The target is a putative acetyltransferase from Bacilli, a member of a class of enzymes that move acetyl groups onto other molecules; the sequence may be one domain of a longer protein.

Target sequence: MIKKLENMDSELIEKISYIWLNSNLDAHDFIKRDYWVDNFTKVKTMFPDSTIYVYYADNQIVGFAGLYEQYIAGIFIIENYRNKGIGRLILERLKKDYNALNLHVYEKNQGAMRFYTKHHFEIRSKEFEAETQEYEYFMEWHSH

The site considered here combines helices, strands and loops. Its helices offer Trp20, Tyr35, Lys42 and Met46, and its strands offer Tyr68, Tyr71, His104 and Phe138. Several glutamates, at 69, 127, 129, 131 and 136, add negative charge. It is thus partly greasy, partly aromatic and partly acidic.

The binder is a 63-residue miniprotein with three helices.

Starting design: MKKSFITQKEYKKVKKELKKKIGKNKKLYDKALRVLERKIRDFGIPYGEDILAIVLKKIGIPQ

This is the structural model for those sequences.
């Protein structure tokens, strides 16, 4: 079940913040944990003013999407619930609320490339990011 | 260490300032938006950063 958050209590903010924290710790395990722990408090203050969609399964939040207007900043799903169609269900809900959506995907992330292409996102540009030495695609979906 | 988290209000303010500084050049504005978007992806954290200044620098506009 997917909900667009209109109000966030402290318990909900904390759950979302832990999903964010654990996702970044998994992706950046070579970075000192103190960096992520120090940021955790501040990111919690930002979520109440953010556009957030949550996915509930088994009476818990197992994923969320965060947006800036029509830009998908990220879709985060806890490890045990990945590859179960949850990303598709989140994206279908976003398509009900938005006439266009856009995001960036690394070229090497072929799973994400296939996923967004399957869901009718189109590549609009390709950019090289010197910091990572990786190519990224800007992808866009329009209703119609 | 400074944070680069931005709220919805700050995001909108940055976009307004980018339009103001870039003007009619749609191609350059779109490039600026792509830089902004990459900085806010994953609610990521490049420390100690003024987001507007970073975007302007990356697209070659004097600060």
């Amino acid at each position: 079940m997917i909900k667009k958050l209109e109000n966030m209590d402290s318990e909900l903010i904390e759950k979302i913040s832990y999903i964010w924290l654990n996702s970044n710790l998994d992706a950046h395990d070579f970075i000192k944990r103190d960096y992520w722990v120090d940021n955790f408090t501040k990111v919690k203050t930002m979520f109440p003013d953010s556009t957030i969609y949550v996915y509930y399964a088994d009476n818990q939040i197992v994923g969320f999407a965060g947006l800036y207007e029509q830009y998908i900043a990220g879709i985060f799903i806890i490890e045990n619930y990945r590859n179960k169609g949850i990303g598709r269900l989140i994206l279908e809900r976003l398509k009900k609320d938005y006439n266009a959506l856009n995001l960036h995907v690394y070229e090497k992330n072929q799973g994400a490339m296939r996923f967004y292409t399957k869901h009718h996102f189109e590549i609009r540009s390709k950019e090289f990011e010197a910091e990572t030495q990786e190519y990224e695609y800007f992808m866009e979906w329009h209703s119609h | 260490m400074k944070k680069s988290f931005i709220t919805q209000k700050e995001y909108k303010k940055v976009k307004k300032e980018l339009k103001k500084k870039i003007g009619k050049n749609k191609k350059l504005y779109d490039k600026a938006l792509r830089v902004l978007e990459r900085k806010i992806r994953d609610f990521g954290i490049p420390y100690g950063e003024d987001i507007l200044a970073i975007v302007l620098k990356k697209i070659g506009i004097p600060q």

All the structures and verdicts on binding below were computed; none was measured in a laboratory. Edits were tried in turn on the best design so far, called the reference, and were carried forward only when the model favored the result.

The first trial changed isoleucine 6 to glutamate, isoleucine 40 to tyrosine and aspartate 42 to tryptophan. The result was less likely to bind, by the model, and the reference stood. In the reference, Ile6 and Ile40 both lay against the target's Tyr68, while the backbone of Asp42 bonded with the target's Trp20 and Ala73. The variant had no dependable placement. A charge at position 6, beside an aromatic ring, may have been part of the trouble, but three edits came together and none can be singled out.

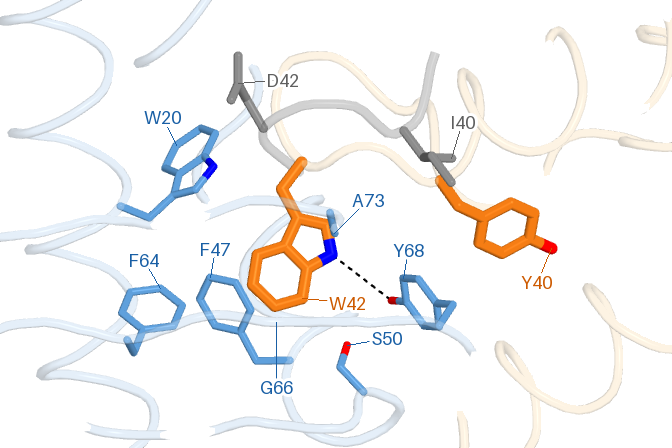
Aspartate 42 to tryptophan and isoleucine 40 to tyrosine, with the old side chains gray, the new ones orange and target residues, including Trp20, Tyr68 and Ala73, blue. Only one of the repeated predictions is pictured each time, with dashes for its possible hydrogen bonds; the text goes by what most predictions agree on, which may be fewer bonds.

In the second trial, phenylalanine 5 became leucine, threonine 7 became tyrosine and aspartate 42 became phenylalanine. By the model this was less likely to bind than the reference, which was kept. Phe5 had rested on the target's Lys42 and Met46, and Thr7 had hydrogen-bonded to the target's Asp49. The model could not place the variant reliably. Tyrosine is much bulkier than threonine, so crowding at position 7 is possible, though the trial does not isolate it.

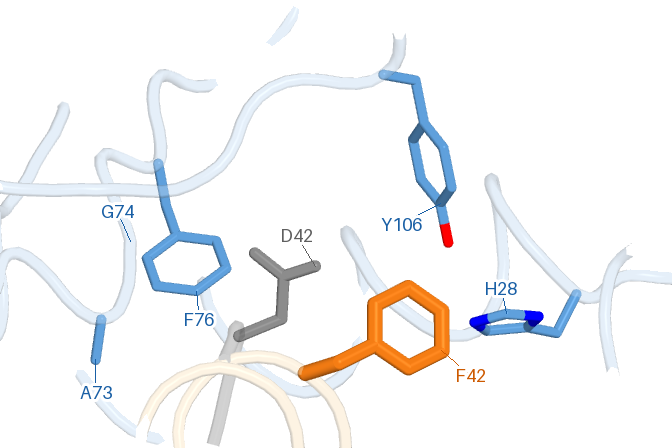
Aspartate 42 to phenylalanine, laid onto the earlier design's pose, near the target's Ala73, Phe76 and Tyr106.

The third trial took glutamine 8 to asparagine, arginine 41 to asparagine and lysine 58 to tyrosine. The model judged the variant less likely to bind, so the reference was unchanged. Gln8 had hydrogen-bonded to the target's Thr51 and to the backbone of its Leu67; Arg41 and Lys58 had formed salt bridges with the target's Glu136 and Glu129. No trustworthy pose emerged. Two positive charges facing glutamates were removed at once, a plausible reason for the loss.

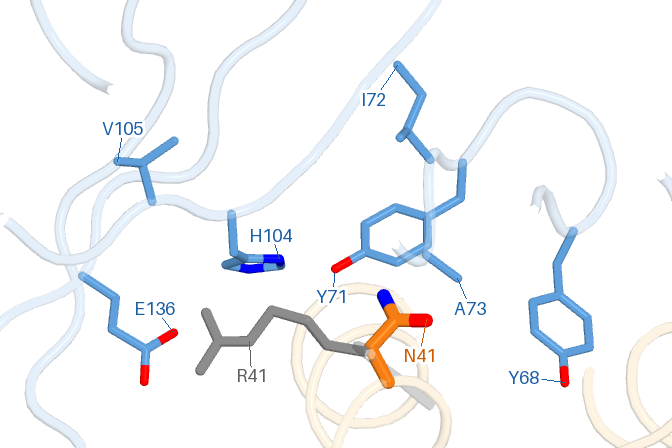
Arginine 41 to asparagine, laid onto the earlier design's pose, near the target's Tyr71, His104 and Glu136.

Next came isoleucine 40 to leucine, isoleucine 45 to lysine and tyrosine 47 to histidine. Less likely to bind, by the model, this variant also left the reference in place. Ile40 had covered the target's Tyr68 and Tyr71, Ile45 had touched its Trp20, Trp36 and Asn39, and Tyr47 had leaned on its Tyr35. The variant's position on the target was uncertain. Lysine brings a charge to a spot where isoleucine had met two tryptophans, which may have cost some greasy contact.

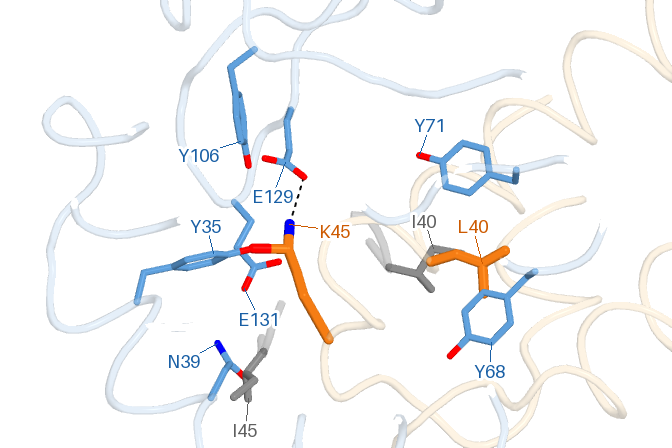
Isoleucine 45 to lysine and isoleucine 40 to leucine, near the target's Tyr35, Asn39, Tyr68 and Tyr71.

The fifth trial combined lysine 3 to methionine, phenylalanine 5 to aspartate and arginine 38 to threonine. The outcome was again a design less likely to bind, by the model, than the reference, which stayed. Lys3 had made only marginal contact with the target's Lys42. Arg38 had done more, with salt bridges to the target's Glu127 and Glu129. The new version could not be placed with confidence. Threonine is short and uncharged, so it cannot replace those salt bridges; this probably mattered, although the other edits may have contributed.

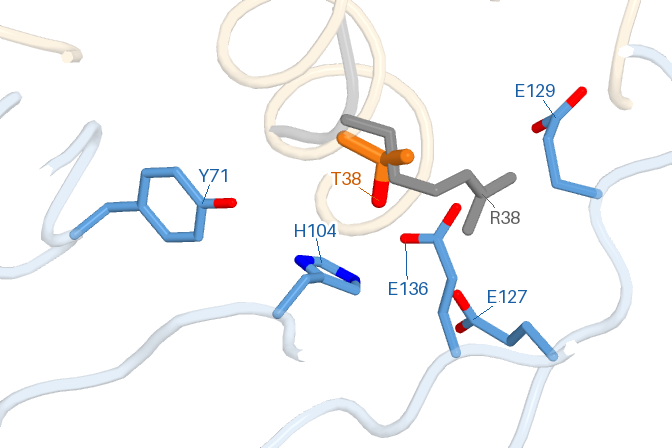
Arginine 38 to threonine, laid onto the earlier design's pose, near the target's His104, Glu127, Glu129 and Glu136.

The sixth trial made one edit, phenylalanine 5 to tyrosine. It was less likely to bind, by the model, and was not carried forward. The old ring had sat against the target's Lys42 and Met46, and the new one found no reliable position. The two side chains differ by a single hydroxyl, so that polar group may be unwelcome beside the methionine.

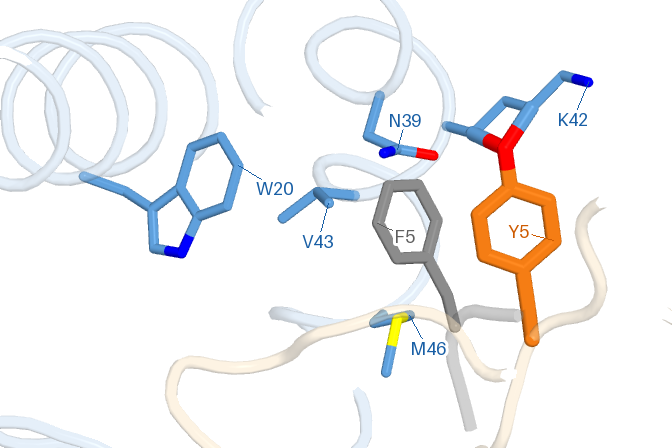
Phenylalanine 5 to tyrosine, near the target's Lys42, Val43 and Met46.

Tyrosine 11 to phenylalanine, arginine 34 to leucine and glutamate 37 to leucine made up the seventh trial. The model found the trio less likely to bind and the reference held. Tyr11 had packed against the target's Tyr68 and Glu69, Arg34 against its Phe138, and Glu37 against its Tyr71 and His104. With all three changed, no firm pose remained. Every edit swapped a polar or charged group for a purely greasy one, perhaps too much for a site so rich in polar groups.

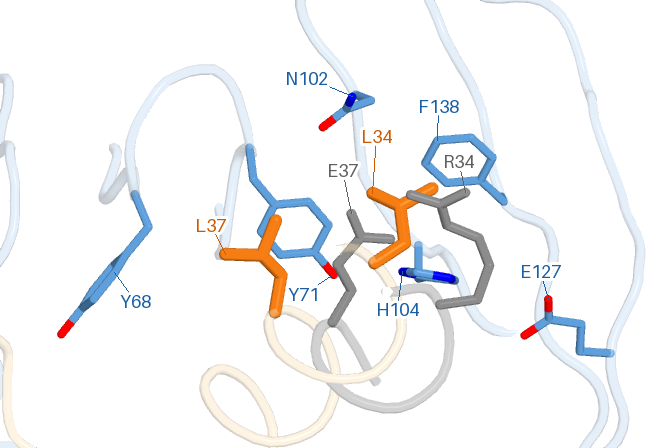
Glutamate 37 to leucine and arginine 34 to leucine, near the target's Tyr71, His104, Glu127 and Phe138.

The eighth trial tested glutamate 37 to arginine alone. This variant too was less likely to bind, by the model, and the reference remained. In the reference, the backbone at 37 hydrogen-bonded to the target's Tyr71, and the side chain lay near that tyrosine and His104. The arginine version had no settled pose. The edit reverses the charge and lengthens the side chain, but the contacts do not show which change, if either, did the harm.

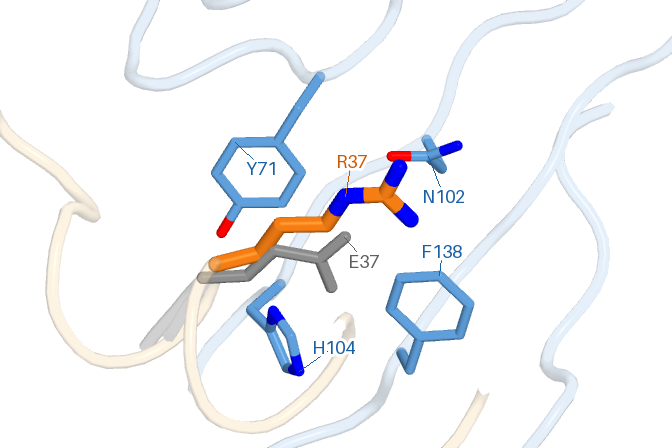
Glutamate 37 to arginine, near the target's Tyr71, Asn102, His104 and Phe138.

The ninth trial changed the same residue, glutamate 37 to tyrosine. It was far more likely to bind, by the model, and became the new reference. Tyr37 packed on the target's Tyr71 and Phe138 and hydrogen-bonded to its Gln70. The whole pose shifted, and Lys3 gained a salt bridge with the target's Glu131. Because this was a single edit, the gain belongs to it, shift included. Tyrosine probably suits the spot because it joins an aromatic face to a polar hydroxyl.

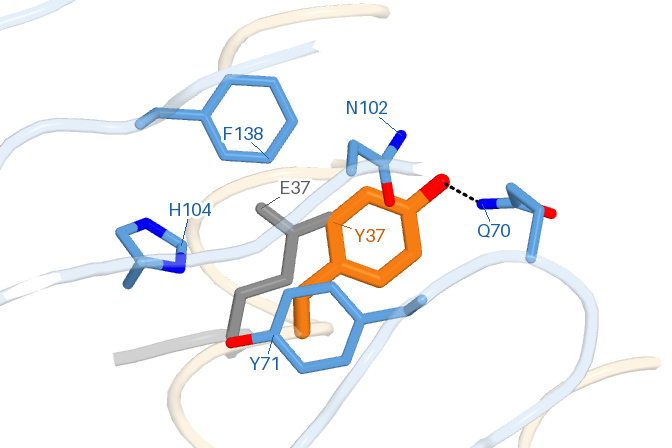
Glutamate 37 to tyrosine, near the target's Gln70, Tyr71, His104 and Phe138.

The tenth trial turned arginines 34, 38 and 41 all to tyrosine. The model rated this far less likely to bind, and the reference with Tyr37 was kept. In that reference, Arg34 formed a salt bridge with the target's Glu127, Arg38 with its Glu127, Glu129 and Glu136, and Arg41 with its Glu136. The triple variant could not be docked convincingly. Neutral tyrosines cannot make salt bridges, so losing three positive charges opposite an acidic patch is the likely cause, though no one arginine can be blamed.

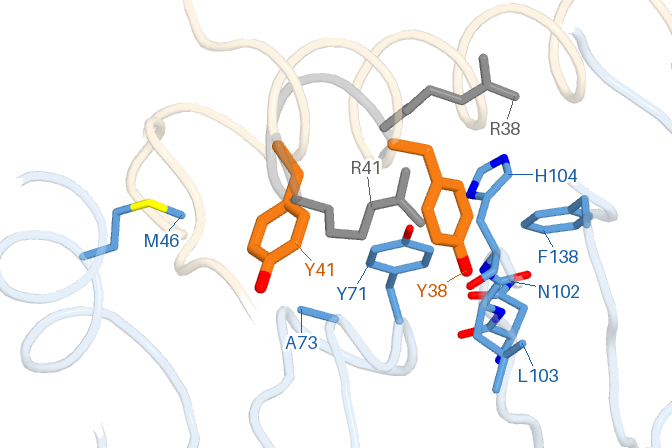
Arginines 38 and 41 to tyrosine, laid onto the earlier design's pose, near the target's Tyr71, Ala73, His104 and Phe138.

Isoleucine 6 to valine, glutamine 8 to lysine and tyrosine 37 to asparagine formed the eleventh trial. It proved far less likely to bind, by the model, and nothing was carried forward. Val6 kept its backbone hydrogen bond to the target's Tyr68. Lys8 lost the side-chain bond that Gln8 had made to the backbone of the target's Asp49. Asn37 still touched the target's Tyr71 and bonded to its Asn102, but lost Phe138 and Gln70. Asparagine has no ring to lay against Phe138, which may explain much of the drop.

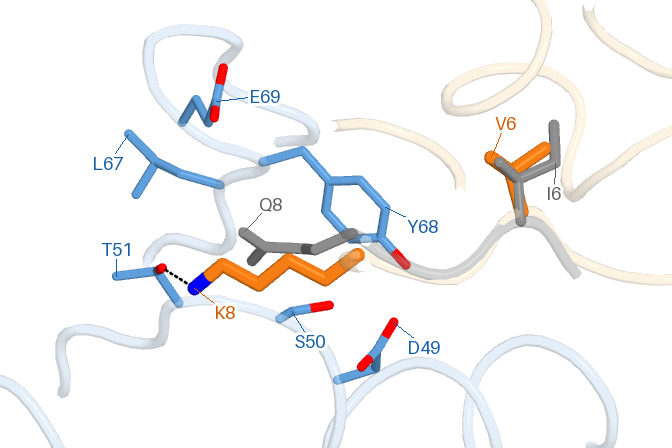
Glutamine 8 to lysine and isoleucine 6 to valine, near the target's Asp49, Leu67, Tyr68 and Glu69.

The twelfth trial was isoleucine 40 to valine by itself. It came out less likely to bind, by the model, and the reference was retained. The contacts at position 40 do not explain this: Ile40 had touched the target's Tyr68, and Val40 touched both Tyr68 and Tyr71. The pose moved, however, costing Lys3 its salt bridge with the target's Glu131 and Gln8 its bonds with Asp49. Those losses may account for the result.

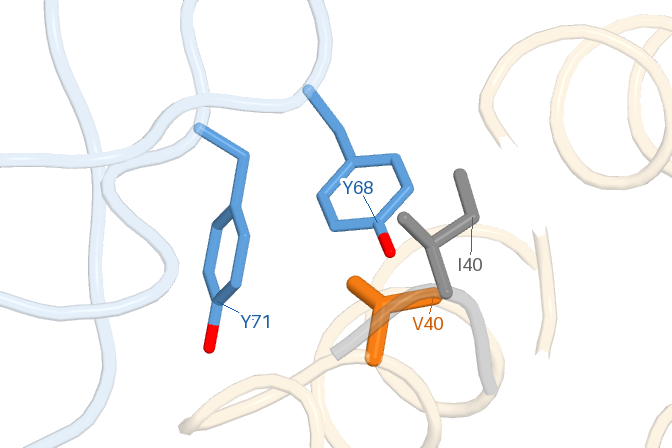
Isoleucine 40 to valine, near the target's Tyr68 and Tyr71.

In the thirteenth trial, lysine 15 became arginine, arginine 38 became methionine and isoleucine 40 became methionine. The variant was far less likely to bind, by the model, so the reference stood. Arg15 preserved the salt bridge with the target's Glu69, and Met40 still met its Tyr68. Met38 lay among the target's Glu127, Glu129 and Glu136 but, being uncharged, could not form the salt bridges Arg38 had made. That is the clearest candidate, though the pose also shifted and Lys3 lost its salt bridge.

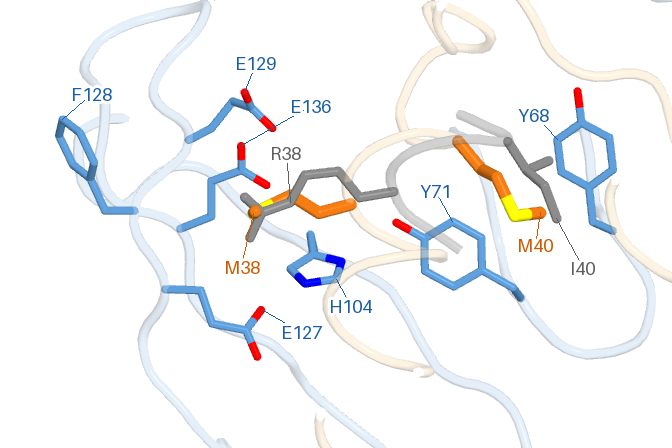
Arginine 38 to methionine and isoleucine 40 to methionine, near the target's Tyr68, Glu127, Glu129 and Glu136.

The fourteenth trial joined isoleucine 6 to valine, leucine 18 to isoleucine and tyrosine 37 to serine. Here too the model's answer was far less likely to bind, and the edits were dropped. Leu18 had no steady contact with the target, whereas Tyr37 had its packing and its bond to the target's Gln70. The variant had no reliable pose. Serine keeps a hydroxyl but loses the ring, which may be why it failed to stand in for tyrosine.

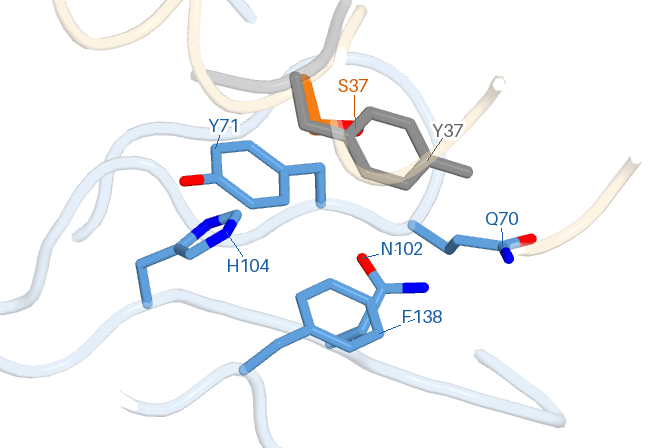
Tyrosine 37 to serine, near the target's Gln70, Tyr71, His104 and Phe138.

The fifteenth trial changed only aspartate 42 to asparagine. It was far less likely to bind, by the model, and the reference persisted. This is surprising on paper. Asp42 hydrogen-bonded to the target's Tyr35 but sat near Glu129 and Glu136, which share its negative charge. Asn42 removed that charge and gained bonds to the target's Trp20, Asn24 and Ala73. Yet the pose shifted, and Lys3 and Gln8 lost polar contacts. The local contacts do not explain the verdict.

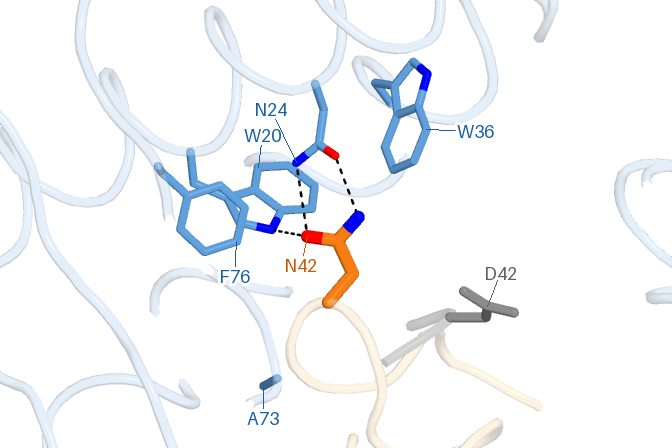
Aspartate 42 to asparagine, with the old binder laid onto the new pose, near the target's Trp20, Asn24, Trp36 and Ala73.

The sixteenth trial brought together phenylalanine 5 to proline, isoleucine 6 to valine and isoleucine 51 to proline. It was more likely to bind, by the model, and all three edits entered the reference. Pro5 packed on the target's Lys42 and Met46, where Phe5 had touched Thr45 and Met46. Val6 made only fleeting contact, without the earlier backbone bond to Tyr68, and residue 51 met nothing steady before or after. The contacts hardly account for the gain; proline stiffens a chain, which may have helped, but the credit cannot be divided.

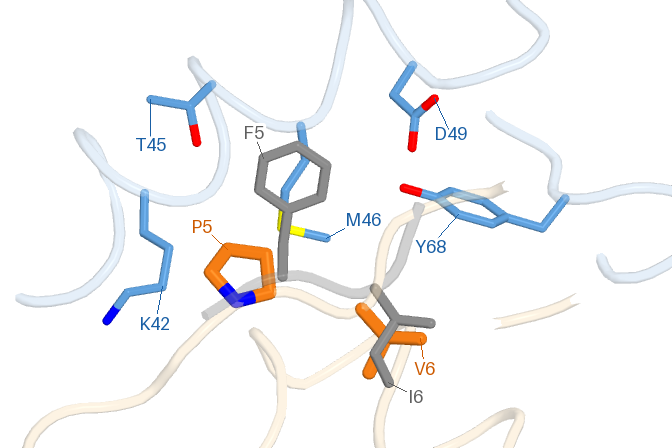
Phenylalanine 5 to proline and isoleucine 6 to valine, near the target's Lys42, Thr45, Met46 and Tyr68.

The seventeenth trial set asparagine 25 to aspartate, isoleucine 40 to valine and proline 62 to leucine. More likely to bind, by the model, the variant became the reference. Residues 25 and 62 had no steady target contact in either version. Val40 again touched the target's Tyr68 and Tyr71, this time without a shift in pose. The same edit alone had fared worse on an earlier reference, so its effect may depend on its surroundings, and the gain belongs to the group.

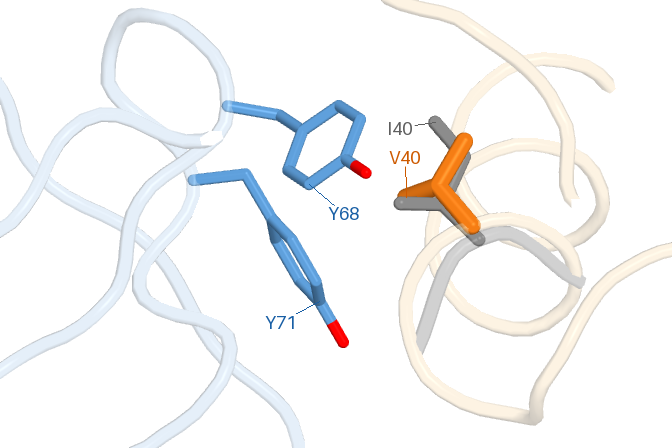
Isoleucine 40 to valine, near the target's Tyr68 and Tyr71.

The eighteenth trial returned to aspartate 42 to asparagine, now on the updated reference. Once more it was far less likely to bind, by the model, and was set aside. Asn42 bonded to the target's Trp20 and Asn24 while Asp42 had only its uneasy closeness to Glu129 and Glu136. The pose shifted again, and Gln8 lost its bonds with the target's Asp49. Why the aspartate is preferred remains unexplained by its own contacts.

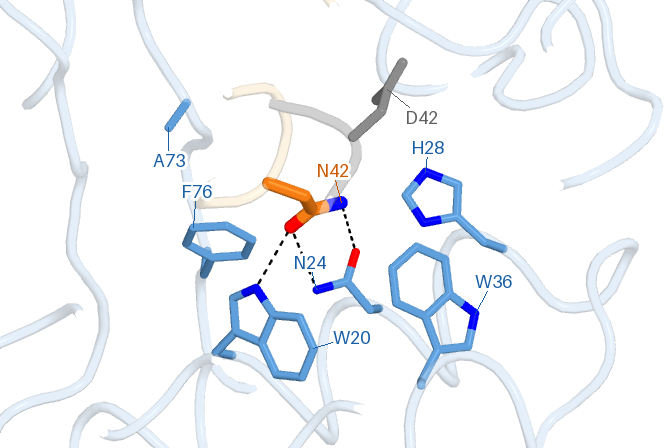
Aspartate 42 to asparagine, with the old binder laid onto the new pose, near the target's Trp20, Asn24, Trp36 and Ala73.

The best design overall was therefore the one from the seventeenth trial, far more likely to bind than the starting design, by the model. It carries proline 5, valine 6, aspartate 25, tyrosine 37, valine 40, proline 51 and leucine 62.

Final design: MKKSPVTQKEYKKVKKELKKKIGKDKKLYDKALRVLYRKVRDFGIPYGEDPLAIVLKKIGILQ

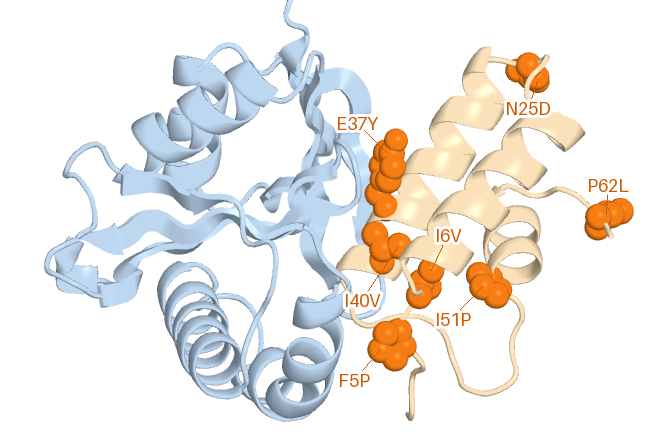
The whole final complex, with the target pale blue, the binder pale orange and the side chains that differ from the start shown as orange spheres.

What the predictions favor on this target is an aromatic anchor flanked by positive charge. The best-supported lesson is at binder position 37, where tyrosine meets the target's Tyr71, Phe138 and Gln70. Arginine did worse there alone, and leucine, asparagine and serine did worse in company. Positions 34, 38 and 41 favor arginine facing the target's Glu127, Glu129 and Glu136; every trial that neutralized any of them lost ground, always alongside other edits. Lysines 3 and 15 complement the target's Glu131 and Glu69, and Arg15 kept its salt bridge. Glutamine 8 is worth keeping for its bonds with Asp49. Position 5 appears to want a nonpolar side chain against Lys42 and Met46: proline came with a gain, while adding a hydroxyl to phenylalanine did not help. Position 40 suits a small, greasy side chain on Tyr68 and Tyr71, with valine's value depending on context. Aspartate 42 should stay, though the reason is unclear. The main things to avoid are stripping the arginines, trading away the ring at 37, and judging an edit by its local contacts alone, since a shift in pose can cost more than a new bond brings.